# An antibody Fv against an XcyI family restriction endonuclease

How does a protein grip a surface made largely of serines, amides, charged side chains and exposed backbone? Water already satisfies such groups, so a binder has to repay each one it buries. That was the problem posed by this site on an XcyI family restriction endonuclease from Cyanophyceae.

The target: MLANHTSILFSSEPDISLLSNQGTTVGVIEVKGGADPAGALERYGAAKKSFESAFRKNSEVRTILVASCITSEVHTRIQNDSTISAYFNLTEILSENSRQYDSFIQEVFSLLQA

The starting Fv: VH: QVQLVQSGAEVKKPGSSVKVSCKASGGSLSEDIVSWVRQAPGQGLEWMGGIEPSDGKTNYAQKFQGRVTITADESSAYMELSSLRSEDTAVYYCATGLLFGPLLSPAYWGQGTLVTVSS VL: DIQMTQSPSTLSASVGDRVTITCRASQNVEVGLAWYQQKPGKAPNLLIYKAKFRQTGVPSRFSGSGSGTEFTLTISSLQPDDLATYYCQQTSEGYTFGQGTKVEVK

This is the structural model for those sequences.
Amino acid sequence: MLANHTSILFSSEPDISLLSNQGTTVGVIEVKGGADPAGALERYGAAKKSFESAFRKNSEVRTILVASCITSEVHTRIQNDSTISAYFNLTEILSENSRQYDSFIQEVFSLLQA
Amino acid sequence: QVQLVQSGAEVKKPGSSVKVSCKASGGSLSEDIVSWVRQAPGQGLEWMGGIEPSDGKTNYAQKFQGRVTITADESSAYMELSSLRSEDTAVYYCATGLLFGPLLSPAYWGQGTLVTVSS
Amino acid sequence: DIQMTQSPSTLSASVGDRVTITCRASQNVEVGLAWYQQKPGKAPNLLIYKAKFRQTGVPSRFSGSGSGTEFTLTISSLQPDDLATYYCQQTSEGYTFGQGTKVEVK
């Protein structure tokens, strides 16, 4: 439990849940660390299923995909996918001072209202 | 977090050209798509065109094809509108859409540049 | 170019009212639709992207819905700070704006 009574939960599905002070899931994050391009579409599909489940529980949930390897096909799918609110590259958000790191942190803290 | 700062207001005569600049302070535009949007007094927003600074690809609205030229470098974008007419009097905005996060929706806007075209 | 038609052009409402603005595209834009708020003398602010996602920092009273050709922005309980002109913008092919909806106080 964070100081403002919000929570971050780790599980197998979704990988990370962001909870409001009232216990409502306000955000979910799927992290896909696989580096092989051949598996990129399958990893995207798995994340999508998790996001669809989260939407059934809360129609306003924010769904964030973090992946280390995205093919051009997956990138195009993400841009037209209503089940994903934001995408971040895993390597970029692990880099100090990157624009993606700053944006990702801002997104998470905004959802937790920290 | 990108701040966009535009060049100052301009007064132009019909038939001339104007070039408006847009600078990203504290960062680069390499992960962005830059759009130019104008708004005539009392009117709505009108998309003019855009550029992806990383490779220089441009896309122009049909209305402005042939009169508008959009260019960019790593930290700045430029819009030049030629053969100015009085109906080109407007505030001109630059705005960036991101290739990450919310993807492709202009989220960061410059302060606007008033261009007045009068004889 | 894809045409975007907003309705209504002007809307009068009281603080606390539920406000609904619609936007229709001339062809299918899937979920490539954004909503902006603009106050006089200011640049537009992004409210909603991909038809339904709120931009960071946007109050929860704003929501978006729709796909394809018909889209809706809803303000669940209008506040004085929400008095502005609202624009939809398709982002599927080019970036065409609707003509705007001015929200006024009764």
């Amino acid at each position: 439990m964070l100081a403002n009574h919000t929570s971050i939960l780790f599980s197998s599905e979704p990988d990370i849940s962001l909870l409001s002070n009232q216990g409502t899931t306000v955000g979910v994050i799927e992290v896909k660390g696989g580096a092989d391009p051949a598996g990129a579409l399958e990893r995207y599909g798995a994340a999508k299923k998790s996001f669809e489940s989260a939407f059934r529980k809360n129609s306003e949930v924010r769904t964030i995909l973090v992946a280390s390897c995205i093919t051009s096909e997956v990138h195009t799918r993400i841009q037209n996918d209503s089940t994903i609110s934001a995408y971040f590259n895993l390597t970029e958000i692990l880099s100090e001072n990157s624009r993606q790191y700053d944006s990702f942190i801002q997104e998470v803290f905004s959802l937790l209202q920290a | 977090q990108v701040q966009l700062v535009q060049s100052g207001a301009e007064v132009k005569k019909p038939g001339s050209s104007v070039k408006v600049s847009c600078k990203a302070s504290g960062g680069s535009l390499s992960e962005d798509i830059v759009s130019w949007v104008r708004q005539a007094p009392g009117q709505g927003l009108e998309w003019m065109g855009g550029i992806e600074p990383s490779d220089g690809k441009t896309n122009y609205a049909q209305k402005f094809q042939g009169r508008v030229t959009i260019t960019a470098d790593e930290s700045s974008a430029y819009m030049e509108l030629s053969s100015l007419r009085s109906e080109d009097t407007a505030v001109y905005y630059c705005a960036t859409g991101l290739l990450f996060g919310p993807l492709l929706s202009p989220a960061y806007w410059g302060q606007g540049t008033l261009v007045t075209v009068s004889s | 170019d894809i045409q975007m038609t907003q309705s209504p052009s002007t809307l009068s409402a009281s603080v606390g009212d539920r406000v609904t603005i619609t936007c229709r595209a001339s062809q299918n834009v899937e979920v490539g639709l954004a909503w902006y708020q603009q106050k006089p003398g200011k640049a537009p602010n992004l409210l909603i992207y991909k038809a339904k996602f709120r931009q960071t920092g946007v109050p929860s009273r704003f929501s978006g819905s729709g796909s394809g050709t018909e889209f809706t922005l809803t303000i669940s309980s209008l506040q004085p700070d929400d008095l502005a002109t609202y624009y939809c913008q398709q982002t599927s092919e080019g970036y065409t704006f609707g003509q705007g909806t001015k929200v006024e106080v009764k």

All structures and binding effects here are predictions from a model, and none was measured in an experiment. The prefixes H: and L: mark the antibody's heavy and light chains, each numbered sequentially, and unprefixed residues belong to the target.

## The light chain and the loop around Ser82

We began with L:F53Y, in CDR-L2, where the phenylalanine lay against Phe55, Ser82, Ile84 and Ser85. Predicted binding hardly moved. Tyrosine traded Phe55 for Arg62 and hydrogen-bonded to the Ser82 backbone, so gains and losses may have cancelled.

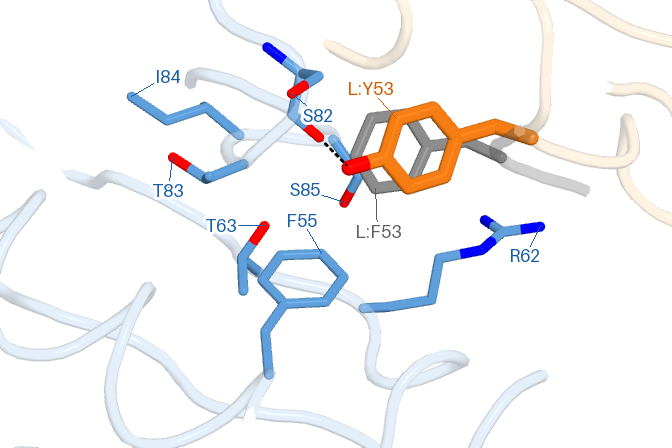
L:F53Y near Arg62, Ser82, Ile84 and Ser85, with the old side chain gray, the new one orange and target residues blue. In every panel, a dashed line is a polar contact in that particular model; the text follows the consensus of the predictions, so the two can differ.

L:K50Y replaced a lysine that hydrogen-bonded to the backbone of Ile78, Asp81 and Ile84. This was predicted to destabilize the complex severely, and the variant could not be placed reliably. An ammonium group suits a cluster of carbonyls where a helix ends, and a bulky, neutral ring probably could not stand in for it.

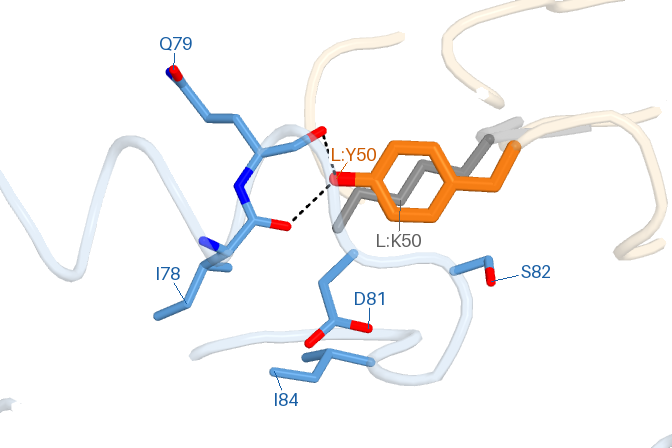
L:K50Y with Ile78, Asp81 and Ile84.

Next came L:K52Q, at a lysine that touched Phe55 and Ser82 and bonded to the Ser82 backbone. The model saw no real change in binding. Glutamine kept the hydrogen bond but lost the packing, while far away H:Val2 met Arg99.

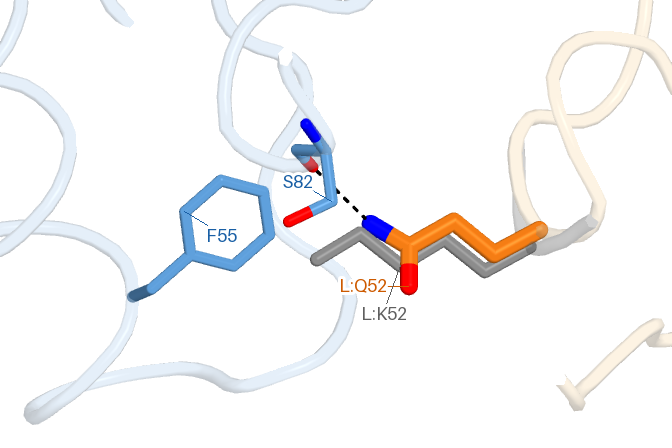
L:K52Q beside Phe55 and Ser82.

The framework replacement L:Y49P removed a tyrosine that rested on Ser85 and bonded to its backbone. The variant was predicted to bind more weakly, and its pose was uncertain. Proline offers neither the reach nor the hydroxyl, and it may also have strained the approach to CDR-L2.

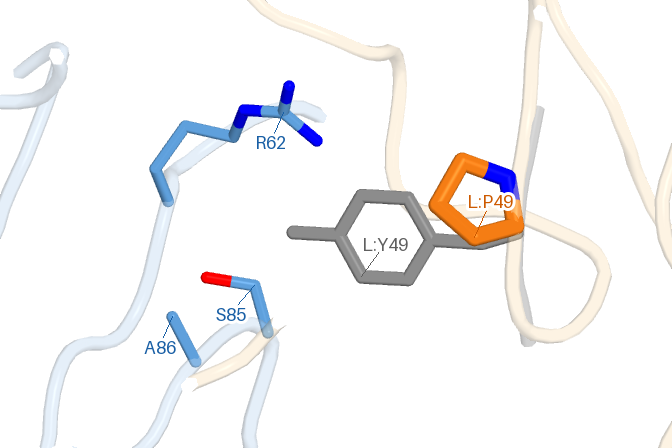
L:Y49P, overlaid on the earlier design's pose, with Arg62, Ser85 and Ala86.

In CDR-L1, L:E30D shortened a glutamate that only grazed Asn80. Predicted affinity stayed level. Aspartate was just as peripheral, so little seemed to be at stake.

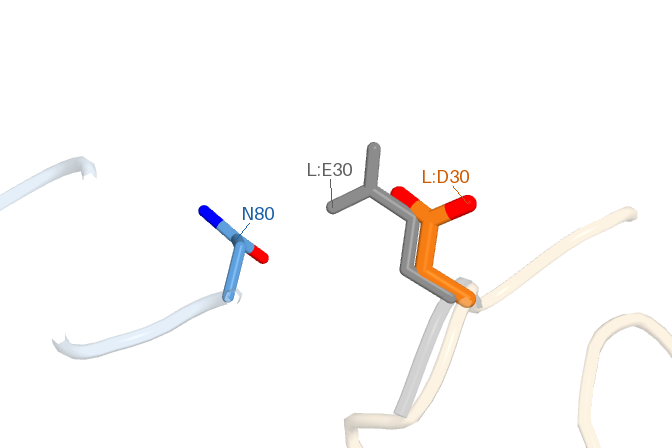
L:E30D next to Asn80.

With L:K52L we returned to the lysine on Phe55 and Ser82. The replacement was predicted to be neutral. Leucine merely brushed Ser82, and H:Val2 again reached Arg99. Apparently the lysine's contacts had been worth little.

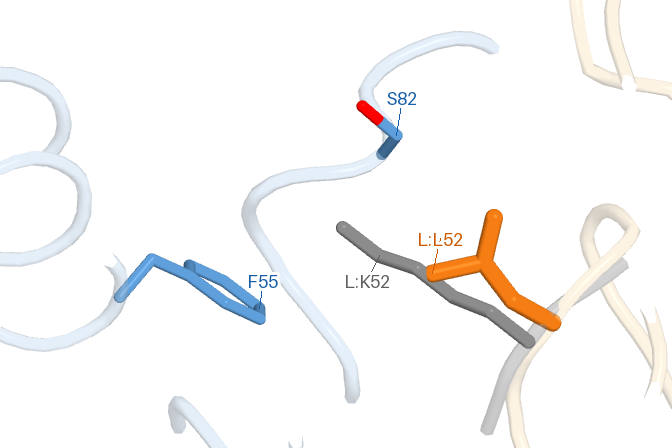
L:K52L beside Phe55 and Ser82.

L:F53W enlarged the ring that lay on Phe55, Ser82, Ile84 and Ser85. It was predicted to stabilize the complex, and this variant displaced the starting Fv as the best design so far. Tryptophan covered Val61, Arg62, Ile84 and Ser85 and bonded to the Ser82 backbone. Tyrosine had made that bond without benefit, so the likelier explanation was the broader ring, which reached Val61.

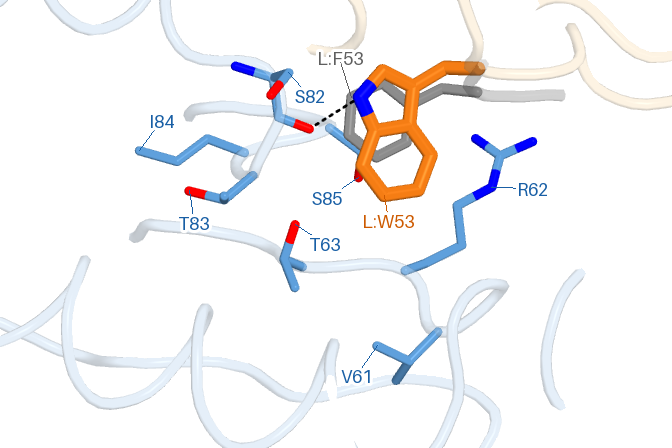
L:F53W among Val61, Arg62, Ser82, Ile84 and Ser85.

With the tryptophan carried forward, L:R54K altered an arginine whose backbone bonded to Arg62. Its original salt bridge to Glu60 was absent from this model. Binding was predicted to hold steady. Lysine kept the backbone bond, which needs no particular side chain.

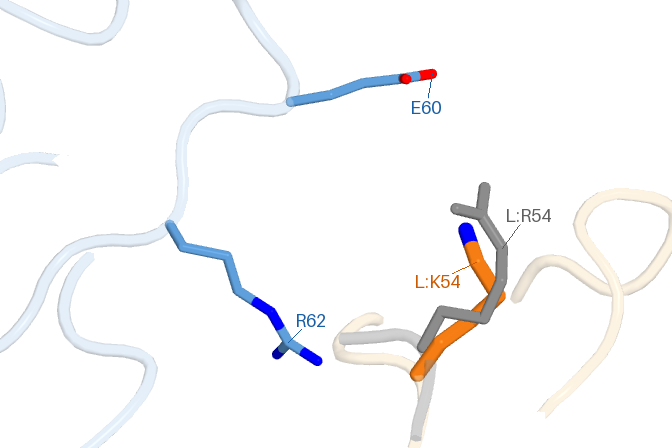
L:R54K with Glu60 and Arg62.

## The heavy chain around Arg99

H:D32N took the charge off a CDR-H1 aspartate that formed a salt bridge with Arg99. The replacement was predicted to impair binding. Asparagine still hydrogen-bonded to Arg99, and the light chain even gained contacts with Glu60, Ser82 and Ile84. Because the two side chains are so alike in shape, the charge was probably what mattered.

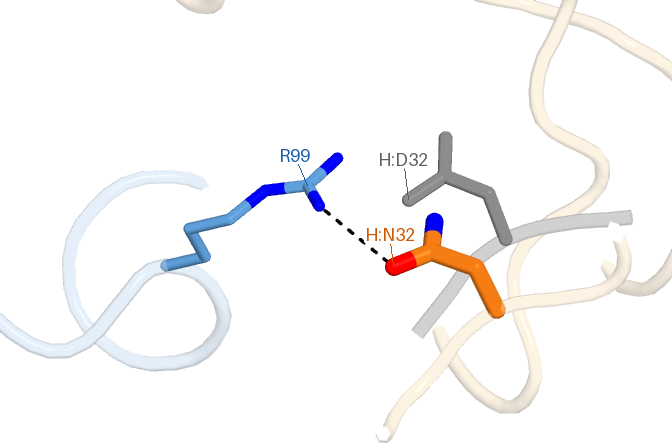
H:D32N facing Arg99.

In CDR-H3, H:L98I rebranched a leucine that made only glancing contact with Arg99. The complex was predicted to be about as stable as before. Isoleucine skimmed Ser103 instead, and H:Phe100 picked up Tyr87, suggesting a minor rearrangement.

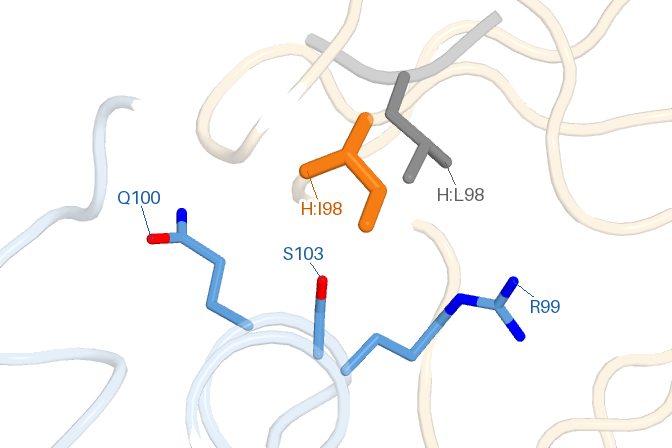
H:L98I near Arg99, Gln100 and Ser103.

H:L29I made the same exchange in CDR-H1, at a leucine with no persistent target contact. It made no appreciable difference to predicted binding. Isoleucine came just within reach of Arg99, presumably too lightly to count.

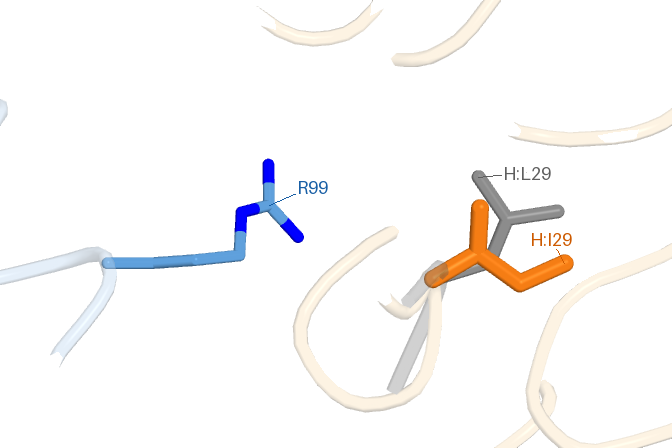
H:L29I near Arg99.

## The light chain at Asn80 and Phe55

In the best design so far, L:Glu30 now leaned on Asn80 and hydrogen-bonded to it, and L:E30N turned this acid into an amide. Predicted binding was essentially unchanged. Asparagine kept both interactions, as one might expect with a neutral partner that needs no opposing charge.

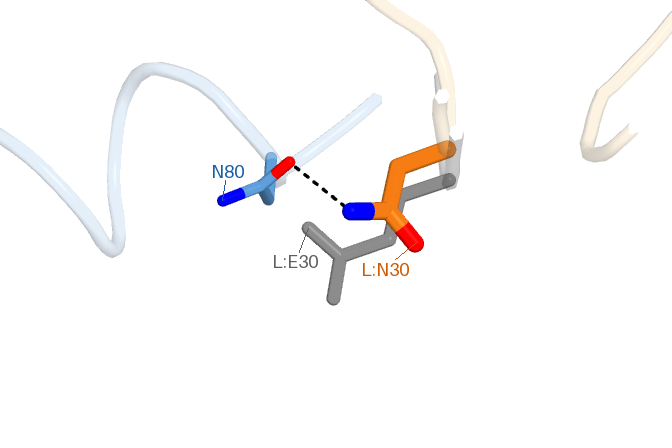
L:E30N next to Asn80.

L:K52R revisited the lysine that touched Phe55 and bonded to the Ser82 backbone. This variant was predicted to bind more tightly and became the best design so far. Arginine stayed on Phe55 but bonded to the backbone of Ser59, and the salt bridge from L:Arg54 to Glu60 returned. H:Val2 met Arg99 too, though that had not helped the glutamine or leucine variants. The long side chain and flat guanidinium probably reached the Ser59 loop in a way that lysine, glutamine and leucine could not.

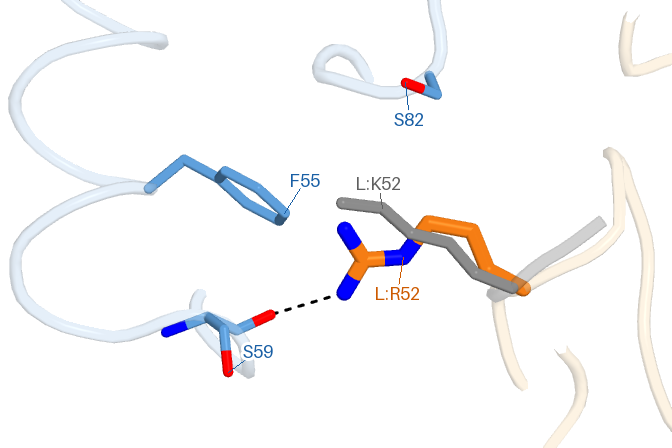
L:K52R with Phe55, Ser59 and Ser82.

Keeping that arginine, L:V31D put an acid in place of a valine that rested against Asn80. The predicted effect was negligible. Aspartate bonded to Ser82 and, through its backbone, to Asn80, and neighboring residues packed against Ser82. But it also sat near the like charge of Asp81. L:Lys50 lost its bond to the Asp81 backbone, L:Glu30 lost its bond to Asn80, and H:Val2 left Arg99. The new bonds seem only to have covered those costs.

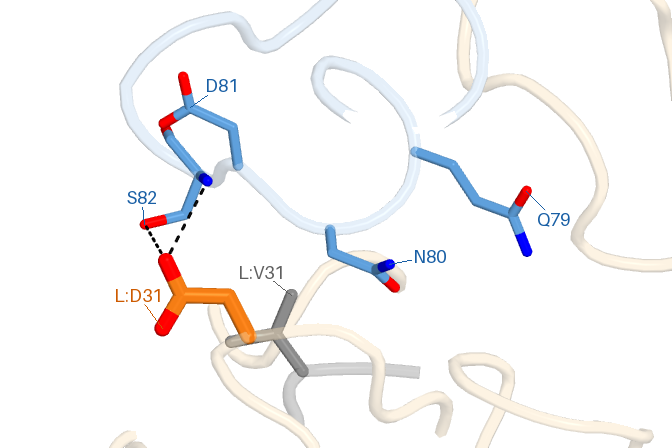
L:V31D beside Asn80, Asp81 and Ser82.

L:G32Q added a side chain where glycine had made no lasting contact. It was predicted to improve binding, and we carried it forward into the best design so far. Glutamine lay against Asn80 and hydrogen-bonded to it. Most likely it filled unused space, pairing amide with amide without bringing a charge toward Asp81.

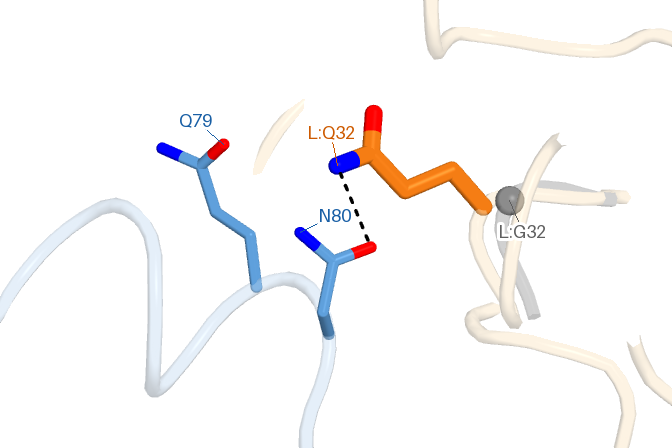
L:G32Q with Gln79 and Asn80.

## CDR-H3 against Ile78 and Gln79

H:L103S put a small polar residue in place of a leucine packed against Ile78 and Gln79. The model predicted a less stable complex. Serine held no steady contact, and H:Phe100 came away from Phe88 and Arg99, while H:Glu31 and H:Leu98 shifted onto Arg99. The leucine had probably both covered the helix and helped to hold CDR-H3 in position.

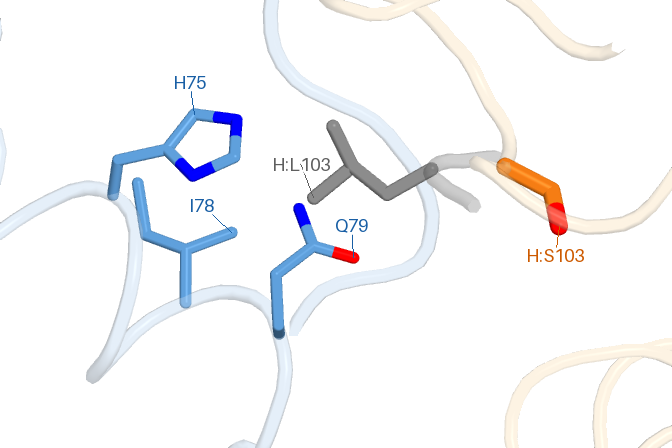
H:L103S near His75, Ile78 and Gln79.

## The whole interface

The best design overall carried L:G32Q/K52R/F53W, with the heavy chain unchanged. It was predicted to bind far more tightly than the starting Fv, and its interface was modelled with confidence.

Its sequence: VH: QVQLVQSGAEVKKPGSSVKVSCKASGGSLSEDIVSWVRQAPGQGLEWMGGIEPSDGKTNYAQKFQGRVTITADESSAYMELSSLRSEDTAVYYCATGLLFGPLLSPAYWGQGTLVTVSS VL: DIQMTQSPSTLSASVGDRVTITCRASQNVEVQLAWYQQKPGKAPNLLIYKARWRQTGVPSRFSGSGSGTEFTLTISSLQPDDLATYYCQQTSEGYTFGQGTKVEVK

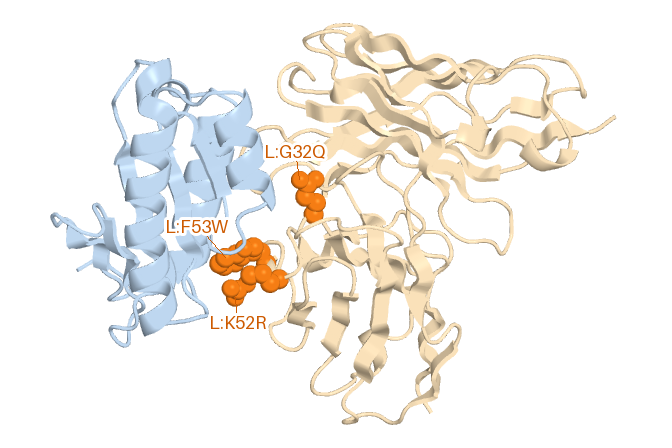
The final complex, with the target pale blue, the binder pale orange and the replaced side chains as orange spheres.

So what does this target want? The predictions favor a lysine at L:50 for the backbone of Ile78, Asp81 and Ile84, and a tyrosine at L:49 over Ser85. In the heavy chain they favor a negative charge at H:32 for Arg99 and a hydrophobic side chain at H:103 for Ile78 and Gln79. H:Phe100 on Phe88 and the backbone bond from H:Gly101 to Tyr87 were also part of the modelled interface, though neither position was varied.

Around those anchors, the predictions favor reach: a broad tryptophan at L:53 for Val61 and Arg62, an arginine at L:52 for Phe55 and the Ser59 backbone, and a glutamine at L:32 for Asn80. Conservative replacements at L:30, L:54, H:29 and H:98 offered little, as did an acid at L:31 beside Asp81. They advise against a bulky ring at L:50, proline at L:49, neutralizing H:32, or a small polar residue at H:103.